# Minibinder design against a SoxYZ-like carrier

The target is the quinoprotein dehydrogenase-associated SoxYZ-like carrier from Neptunomonas.

Target sequence: MRTFPAILVLLYLCVPMAAWSQVNNELITQASHNDTERAEQADPLNSPVWHYLRARFLGESPYQFDDRVVVSVPPFAEDPTQVPLLVDVSAIDEPLLRLVVWADLNPIQHIYSVESADRHLPSIAIRFKVQQATPVRAAVLTESGKWLVGGQYLEAAGGGCTAPSMANASPYWESHLGEIESRSFERAMNRGRSSQRYKVKIIHPMDTGLVSGIPEFYIQQLEVRRPDQAAILSMELSQPVSENPVFTFDMSSASVTAQDRYTLWMRDNNGNVFEQAL

Starting binder: MRRRRRPTAGEIEQARQVIQMLKDAYDNGIISARELRFMLHQLMMQDDFDGVDDEINAVLDQLD

Structure prediction before any mutation:
């Protein structure tokens, strides 16, 4: 029985827990400093910046750590410019209003956020850039105003956020900026609802602004729109999303009328707009 | 002027073999359902696997 990924995951999990469990007064100190967190769980990834980032991204809203918010990353990011990330919230059976995803120790922590008009958040796969090993977090807002938080520790080779995009090494992107390729796939019935999976690719450098001589230039907004232009899915993207982004996401199908022709709409920080029928 | 060229029959067959190897690893208990799901999504994001998106999604449907 060979489980190469499981071996790496076991070694990774053991190191952080062992380090924190051996601090002489760690439990007492955390209890003293965390009196306001008695409704909140201790951070399972032991990030020194957890309380700061929790307040930044979740505000003063109640939250809890929940294993149903599944964050999947490789055991080690050998290419820190193209790290695959799957956020899977399909095991949560209640309406979800917003998803926020970040990497604690990136220079730009926010990766993406999602809102859904029909209160069903898709599971989302993307690629992102990482500057160093970091917790990667996803938080979803329930109708009750409580956040459910998941995460996974990512080991990484460094420097993904300060590497020039490959688009800057090739004139191809200049003539193809904003070209979109999309595909759709019918999904089997899931939890009494049918869905459509979309795979979307767009040519865009997604520059962070952290490389000398290269200003930030990235897609900030992505919407899936009905024919009446109402957004049914709305995403905010930040610079850590990898160049030439590729996403997958699921949309609930309308069961009564299958006439909805969705439009993908995107806008970058220079005001360019990119559109394609889905 | 295409963003990517069409994969050859040989490239498609190699991609199918990778998908089958991952499914076999799952069936034999070498990787978990969560690991298989993630690896399939990772493959779907790679250009070399564009020719087998339908097969990837068929495995994901069985897993879900």
């Amino acid at each position: 029985m060979r489980t190469f990924p499981a071996i790496l995951v076991l070694l990774y999990l053991c190191v952080p827990m062992a380090a924190w469990s051996q601090v002489n007064n760690e439990l007492i100190t955390q209890a003293s400093h965390n009196d306001t967190e008695r409704a909140e769980q201790a951070d399972p990834l032991n990030s020194p910046v957890w309380h700061y980032l929790r307040a930044r991204f979740l505000g003063e809203s109640p939250y809890q750590f929940d294993d149903r918010v599944v964050v999947s990353v490789p055991p080690f990011a050998e290419d820190p410019t193209q790290v695959p990330l799957l956020v899977d919230v399909s095991a949560i059976d209640e309406p979800l209003l917003r998803l926020v995803v970040w990497a604690d120790l990136n220079p730009i922590q926010h990766i993406y956020s999602v809102e859904s008009a029909d209160r069903h958040l898709p599971s989302i796969a993307i690629r992102f850039k990482v500057q160093q090993a970091t917790p990667v977090r996803a938080a979803v807002l329930t109708e009750s105003g409580k956040w459910l938080v998941g995460g996974q520790y990512l080991e990484a080779a460094g420097g993904g956020c300060t590497a020039p995009s490959m688009a800057n090494a090739s004139p191809y992107w200049e003539s193809h900026l904003g070209e979109i390729e999309s595909r759709s796939f019918e999904r089997a019935m899931n939890r009494g609802r049918s869905s459509q999976r979309y795979k979307v690719k767009i040519i865009h450098p997604m520059d962070t602004g952290l490389v000398s001589g290269i200003p930030e230039f990235y897609i900030q907004q992505l919407e899936v729109r009905r024919p009446d232009q109402a957004a049914i899915l709305s995403m905010e993207l930040s610079q850590p999303v990898s160049e030439n982004p590729v996403f997958t996401f699921d949309m609930s199908s309308a069961s009564v009328t299958a006439q909805d022709r969705y439009t993908l709409w995107m806008r970058d920080n220079n005001g360019n707009v990119f559109e394609q029928a889905l | 002027m295409r963003r990517r060229r069409r994969p050859t029959a040989g490239e498609i067959e190699q991609a199918r073999q990778v998908i089958q190897m991952l499914k076999d690893a799952y069936d034999n208990g070498i990787i978990s359902a969560r690991e298989l799901r993630f690896m399939l999504h990772q493959l779907m994001m790679q250009d070399d696997f564009d020719g087998v998106d339908d097969e990837i999604n068929a495995v994901l449907d069985q897993l879900d």

Every structure and binding outcome here is computed, and none has been measured.

## Candidate 1: N57Y

Binder N57, in helix 3, rests on target F185 and hydrogen-bonds to target R197. Predicted affinity holds steady, so the starting design remains the incumbent. Tyrosine lies against both residues and hydrogen-bonds to the target's Y198 backbone. The pose shifts and binder M44 and M45 lose some packing, which may cancel the gain.

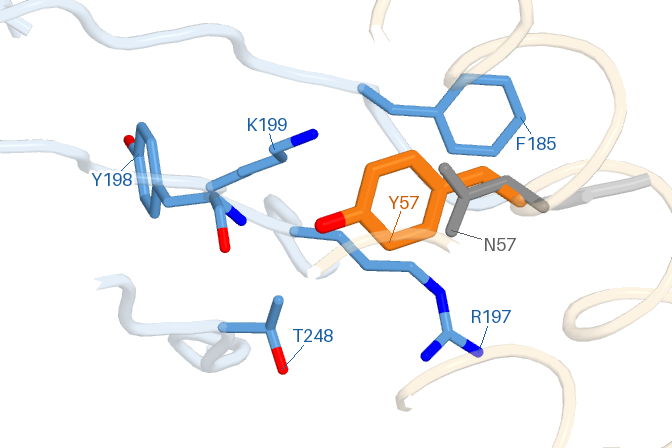
N57Y with target F185, R197 and Y198, showing the old side chain in gray, the new one in orange and target residues in blue. Each close-up shows one of several predicted models, with close polar atoms joined by dashes; the text goes by what most predictions agree on, which may be fewer bonds.

## Candidate 2: I30L/D50N

Both positions lie in loops. I30 has no stable target contact, while D50 forms salt bridges with target K199 and K201, close to the like-charged E181. The calculation strongly disfavors the pair and finds no reliable pose. Removing the charge that meets the lysines is the likelier cause, though neither mutation is tested alone.

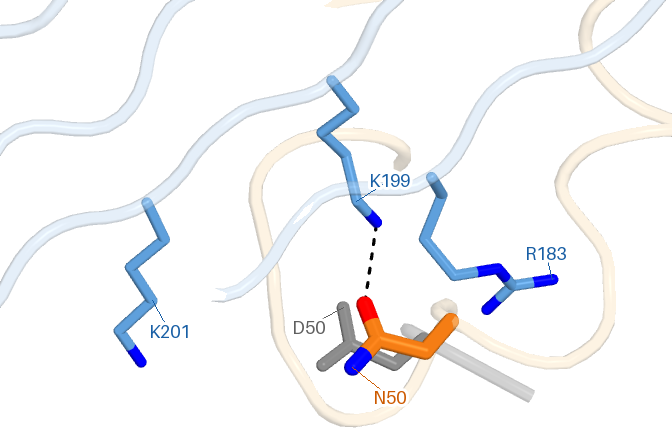
D50N with target R183, K199 and K201.

## Candidate 3: F38M/M44E

In helix 2, F38 covers target S72, V73, P74, P84 and L86. M44 touches target K199 and T248 and hydrogen-bonds to K199 through the backbone. The calculation has no preference, and the incumbent stays. In a shifted pose, M38 reaches only target M17 and S72, while E44 keeps the backbone bond and pairs with target R197. New polar contacts may offset the lost packing.

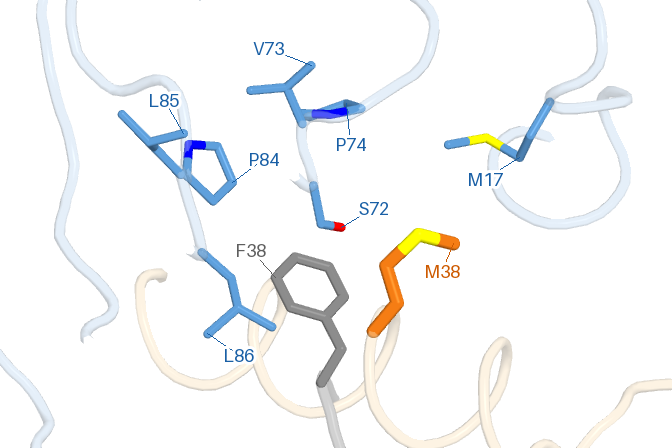
F38M with target M17, S72, V73, P74, P84 and L86.

## Candidate 4: Q46E/L60F

Loop residue Q46 has no lasting target contact, and L60 in helix 3 only grazes target R197. By the score, this candidate ties with the incumbent and is set aside. E46 forms a salt bridge with target R127 and F60 settles against R197. Binder R37 and M44 leave target L86 and T248, respectively, perhaps evening the balance.

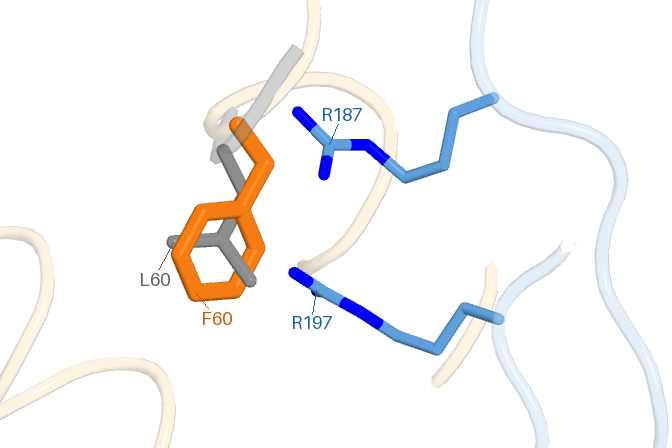
L60F with target R187 and R197.

## Candidate 5: F38Y/D50H/N57D/D61E

These mutations alter F38 on the target's P74/L86 patch, D50 at its lysines, N57 at its F185 and R197, and D61, which pairs with its R187. Predicted affinity falls sharply, with no dependable pose. Blame cannot be assigned, but this is another poor result in which position 50 loses its negative charge.

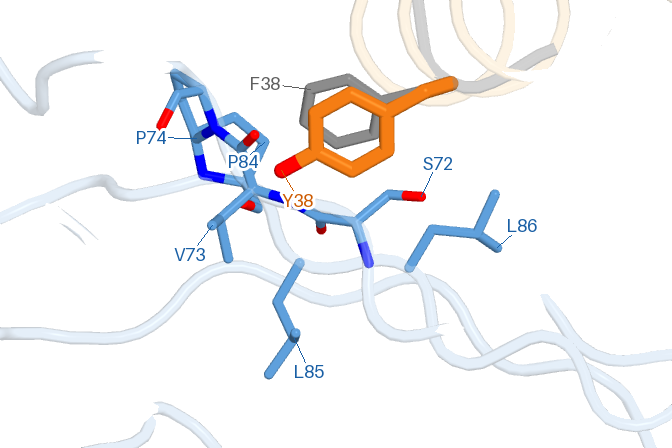
F38Y laid onto the earlier design's pose, with target S72, V73, P74, P84 and L86.

## Candidate 6: M45L

M45, in helix 2, nestles among target P84, A125, I126, R127 and V246, with a backbone hydrogen bond to R127. The calculation favors leucine, and M45L becomes the incumbent. All those contacts survive, binder H41 and M44 now reach target R197, and binder R3 touches target Y172. Leucine is less flexible than methionine and may fill this largely nonpolar site at a lower entropic cost.

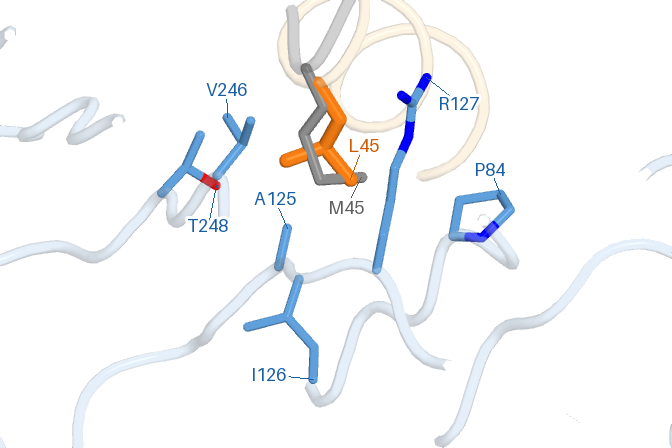
M45L with target P84, A125, I126, R127 and V246.

## Candidate 7: L60T

L60 sits in helix 3, at the edge of target R197. By the model, this candidate is far less likely to bind. Threonine gains a hydrogen bond to R197, but binder H41 loses target R197 and T248, and binder L45 loses target P84. A β-branched residue may unsettle the helix, although the contacts do not clearly account for so large a drop.

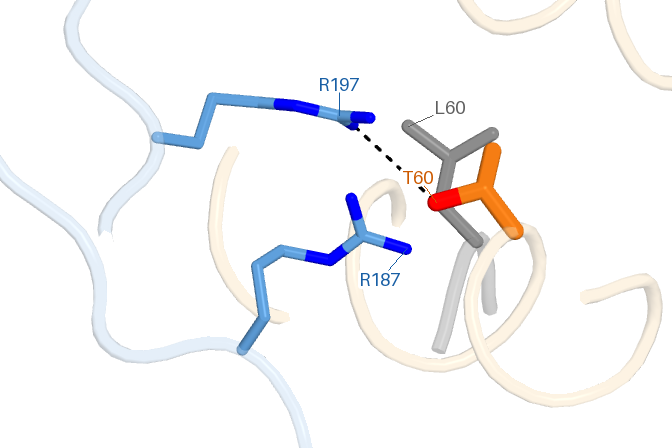
L60T with target R187 and R197.

## Candidate 8: R34M/L45I

In helix 2, R34 leans on target V70 and L45 fills the site around target A125. The pair is markedly inferior by the score. M34 still touches V70, but I45 no longer reaches A125 or I126, and binder H41 loses target R197 and T248. Isoleucine branches nearer the backbone and may fit poorly, though R34M could also contribute.

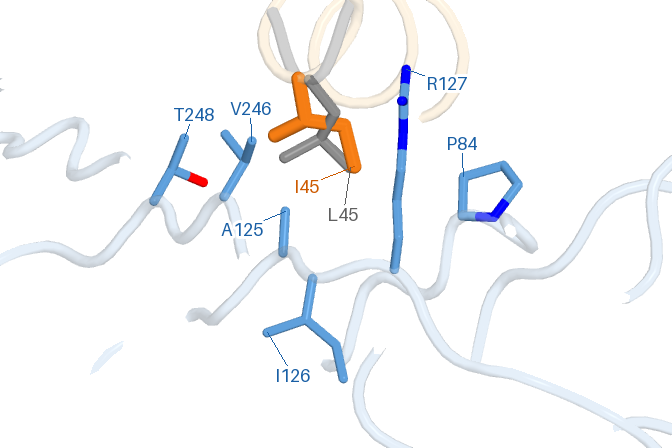
L45I with target P84, A125, I126, R127 and V246.

## Candidate 9: L45I/D47G

The same change at L45 now accompanies a mutation of loop residue D47, which forms a salt bridge with target K201. Predicted affinity drops steeply, and the model cannot place the binder with confidence. Isoleucine is again under suspicion, but glycine also removes a charge and probably loosens the loop.

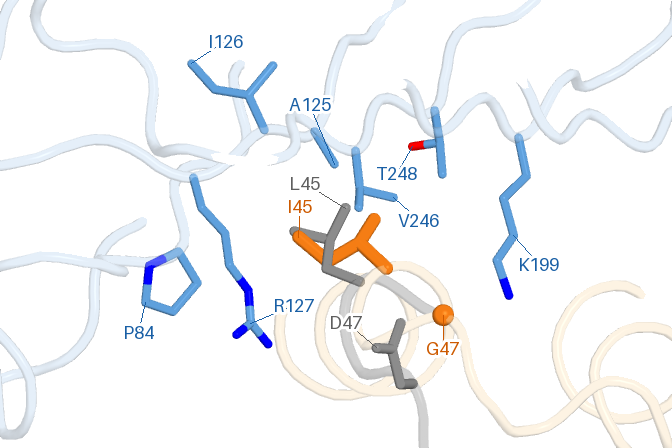
L45I/D47G with target P84, A125, I126, R127, K199 and V246.

## Candidate 10: N57F

N57 still touches target F185 and hydrogen-bonds to target R197. The model finds the candidate about as likely to bind as the incumbent, which is retained. Phenylalanine lies against both residues, and binder R37 pairs with target D88, but binder H41 and M44 lose packing. The ring seems to trade contacts with no net benefit.

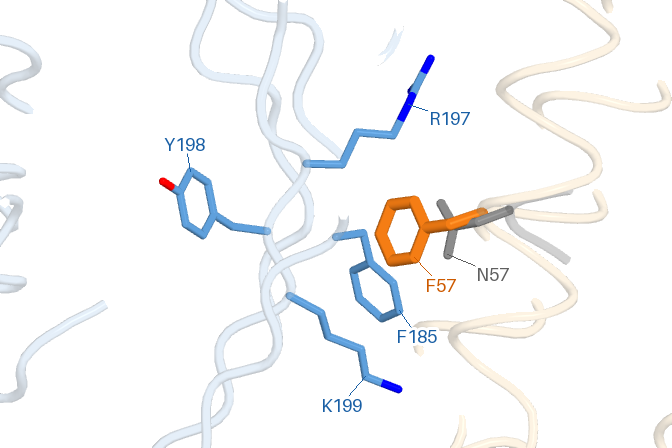
N57F with target F185, R197, Y198 and K199.

## Candidate 11: F38T/H41Q/D47Q/D53T

F38 covers its nonpolar patch, and H41, one helical turn away, touches target L86, A125 and R197 and hydrogen-bonds to T248. D47 pairs with target K201, and D53, in helix 3, with target R183 and K199. The combination is heavily disfavored by the calculation and yields no trustworthy pose. Stripping rings and acids together probably removes too much, but their separate effects are unknown.

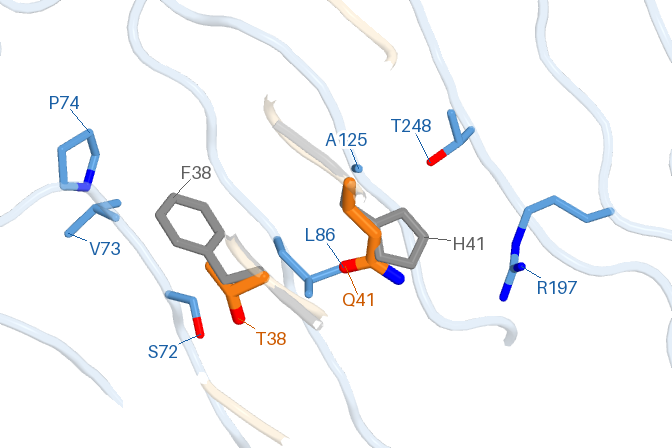
F38T/H41Q laid onto the earlier design's pose, with target S72, P74, L86, A125, R197 and T248.

## Candidate 12: H41Y/D61N

H41 spans target L86, A125, R197 and T248, while D61 in helix 3 forms a salt bridge with target R187. Predicted affinity rises, and both mutations join the incumbent. In a shifted pose, Y41 packs against L86, A125 and T248 and hydrogen-bonds to target R197 and D250. N61 hydrogen-bonds to the target's E186 backbone and rests on R187 and A188. Tyrosine's nonpolar ring and polar tip seem suited to this mixed surface, but either mutation could be responsible.

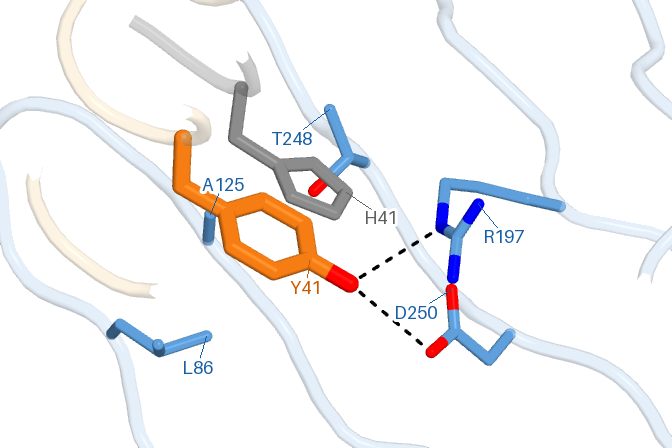
H41Y with target L86, A125, R197, T248 and D250.

## Candidate 13: N57Y

This mutation returns on the updated incumbent, where N57 still meets target F185 and R197. This time the candidate is inferior by the score. Y57 touches both but lacks its earlier bond to the target's Y198 backbone. The pose shifts, binder Y41 loses target D250, and binder M44 loses target R197 and T248. The ring may now compete with the arrangement around Y41, so a previously neutral mutation carries a cost.

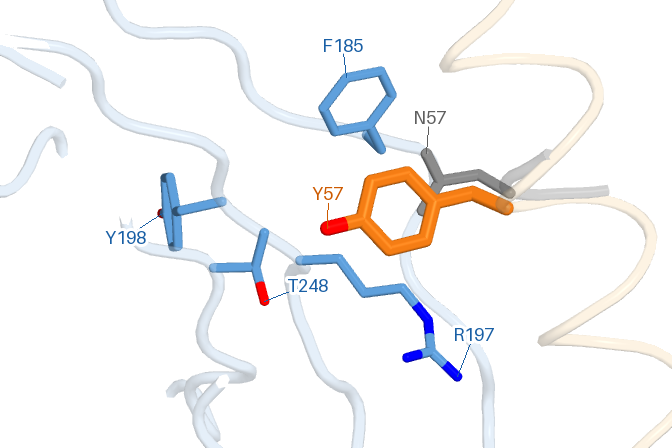
N57Y with target F185, R197, Y198 and T248.

## Candidate 14: R3L/R4F/Q46D/D54E

In the N-terminal loop, R3 contacts target Y172, and R4 pairs with target E181 but lies near the like-charged K201. Q46 has no firm partner, and D54 in helix 3 pairs with target R183. The model rates this candidate more likely to bind, making it the incumbent with all four mutations.

The pose shifts. L3 lies against target I180, E181, K201 and I203, with backbone hydrogen bonds to E181 and K201, while F4 covers target E181, S182, R183, K199 and K201. D46 just brushes target R127, and E54 rests on target F185. Uncharged side chains plausibly let the N-terminus settle on these strands without repulsion, though no mutation is isolated.

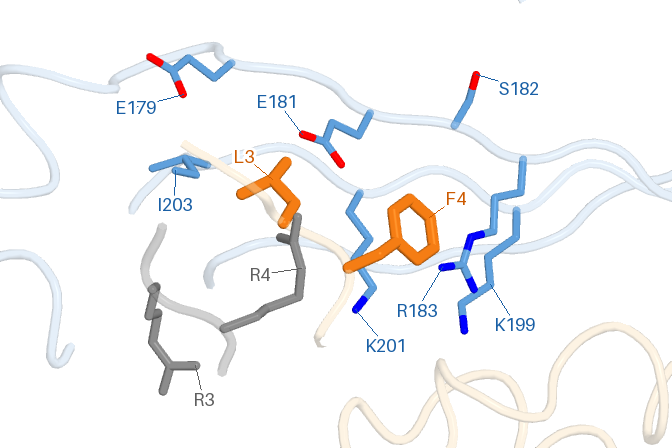
R3L/R4F, with the old binder laid onto the new pose, beside target E181, S182, R183, K199, K201 and I203.

## Candidate 15: E35L/L60Y

E35 in helix 2 skims target A18 and S21, and L60 now packs against target R197. Predicted affinity falls a long way, so the incumbent stands. L35 finds no stable partner, Y60 stays on R197, and binder D64 loses its salt bridge to that arginine. These modest changes do not readily explain the size of the loss.

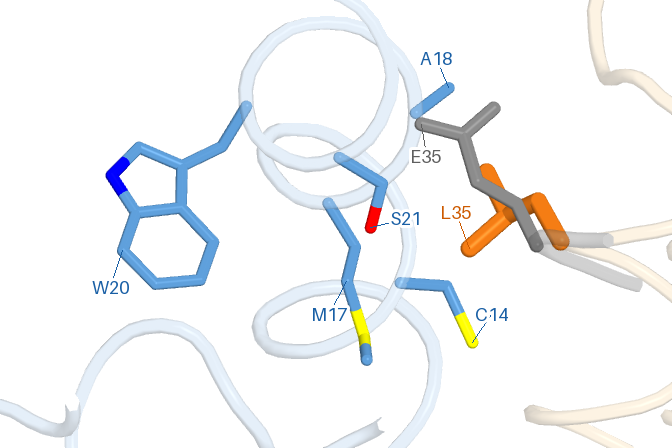
E35L with target M17, A18, W20 and S21.

## The final design

Candidate 14 is the best overall, carrying R3L/R4F/H41Y/M45L/Q46D/D54E/D61N. Its modelled interface is confident, and the calculation strongly favors it over the start.

Final binder: MRLFRRPTAGEIEQARQVIQMLKDAYDNGIISARELRFMLYQLMLDDDFDGVDEEINAVLNQLD

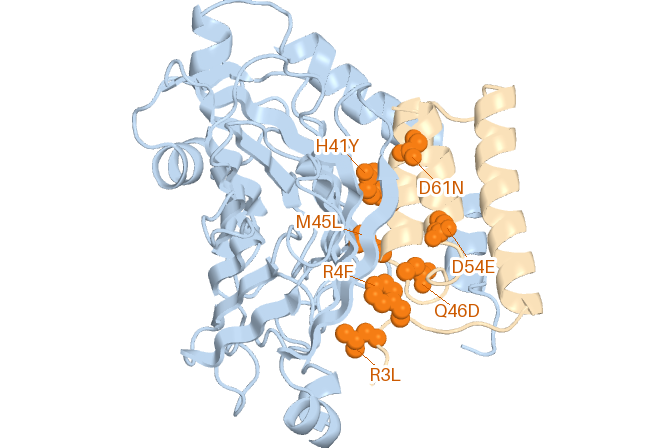
The final complex, with the target pale blue, the binder pale orange and side chains that differ from the start as orange spheres.

## What this target wants

The predictions favor a nonpolar face on binder helix 2. F38 covers target P74, P84 and L86, and Y41 packs on target L86 and A125 while hydrogen-bonding to R197. L45 fills the site between target P84, A125 and V246, and is the only mutation that helps when tested alone.

Beside this face, binder acids D47, D50 and D53 meet the target's basic R183, K199 and K201. The predictions also favor hydrophobic residues at binder positions 3 and 4, along the target strands around E181 and K201, although that evidence comes from a combined change. In helix 3, binder N57 and N61 supply compact amides that hydrogen-bond to the target's E186 backbone, while L60 rests on target R197.

The calculations argue against threonine at binder position 60 and find no benefit in an aromatic ring at 57. Isoleucine at 45 and loss of the acids at 47, 50 or 53 also look risky, though each appears only alongside other mutations. A new hydrogen bond or salt bridge does not ensure higher predicted affinity, especially when packing elsewhere is lost.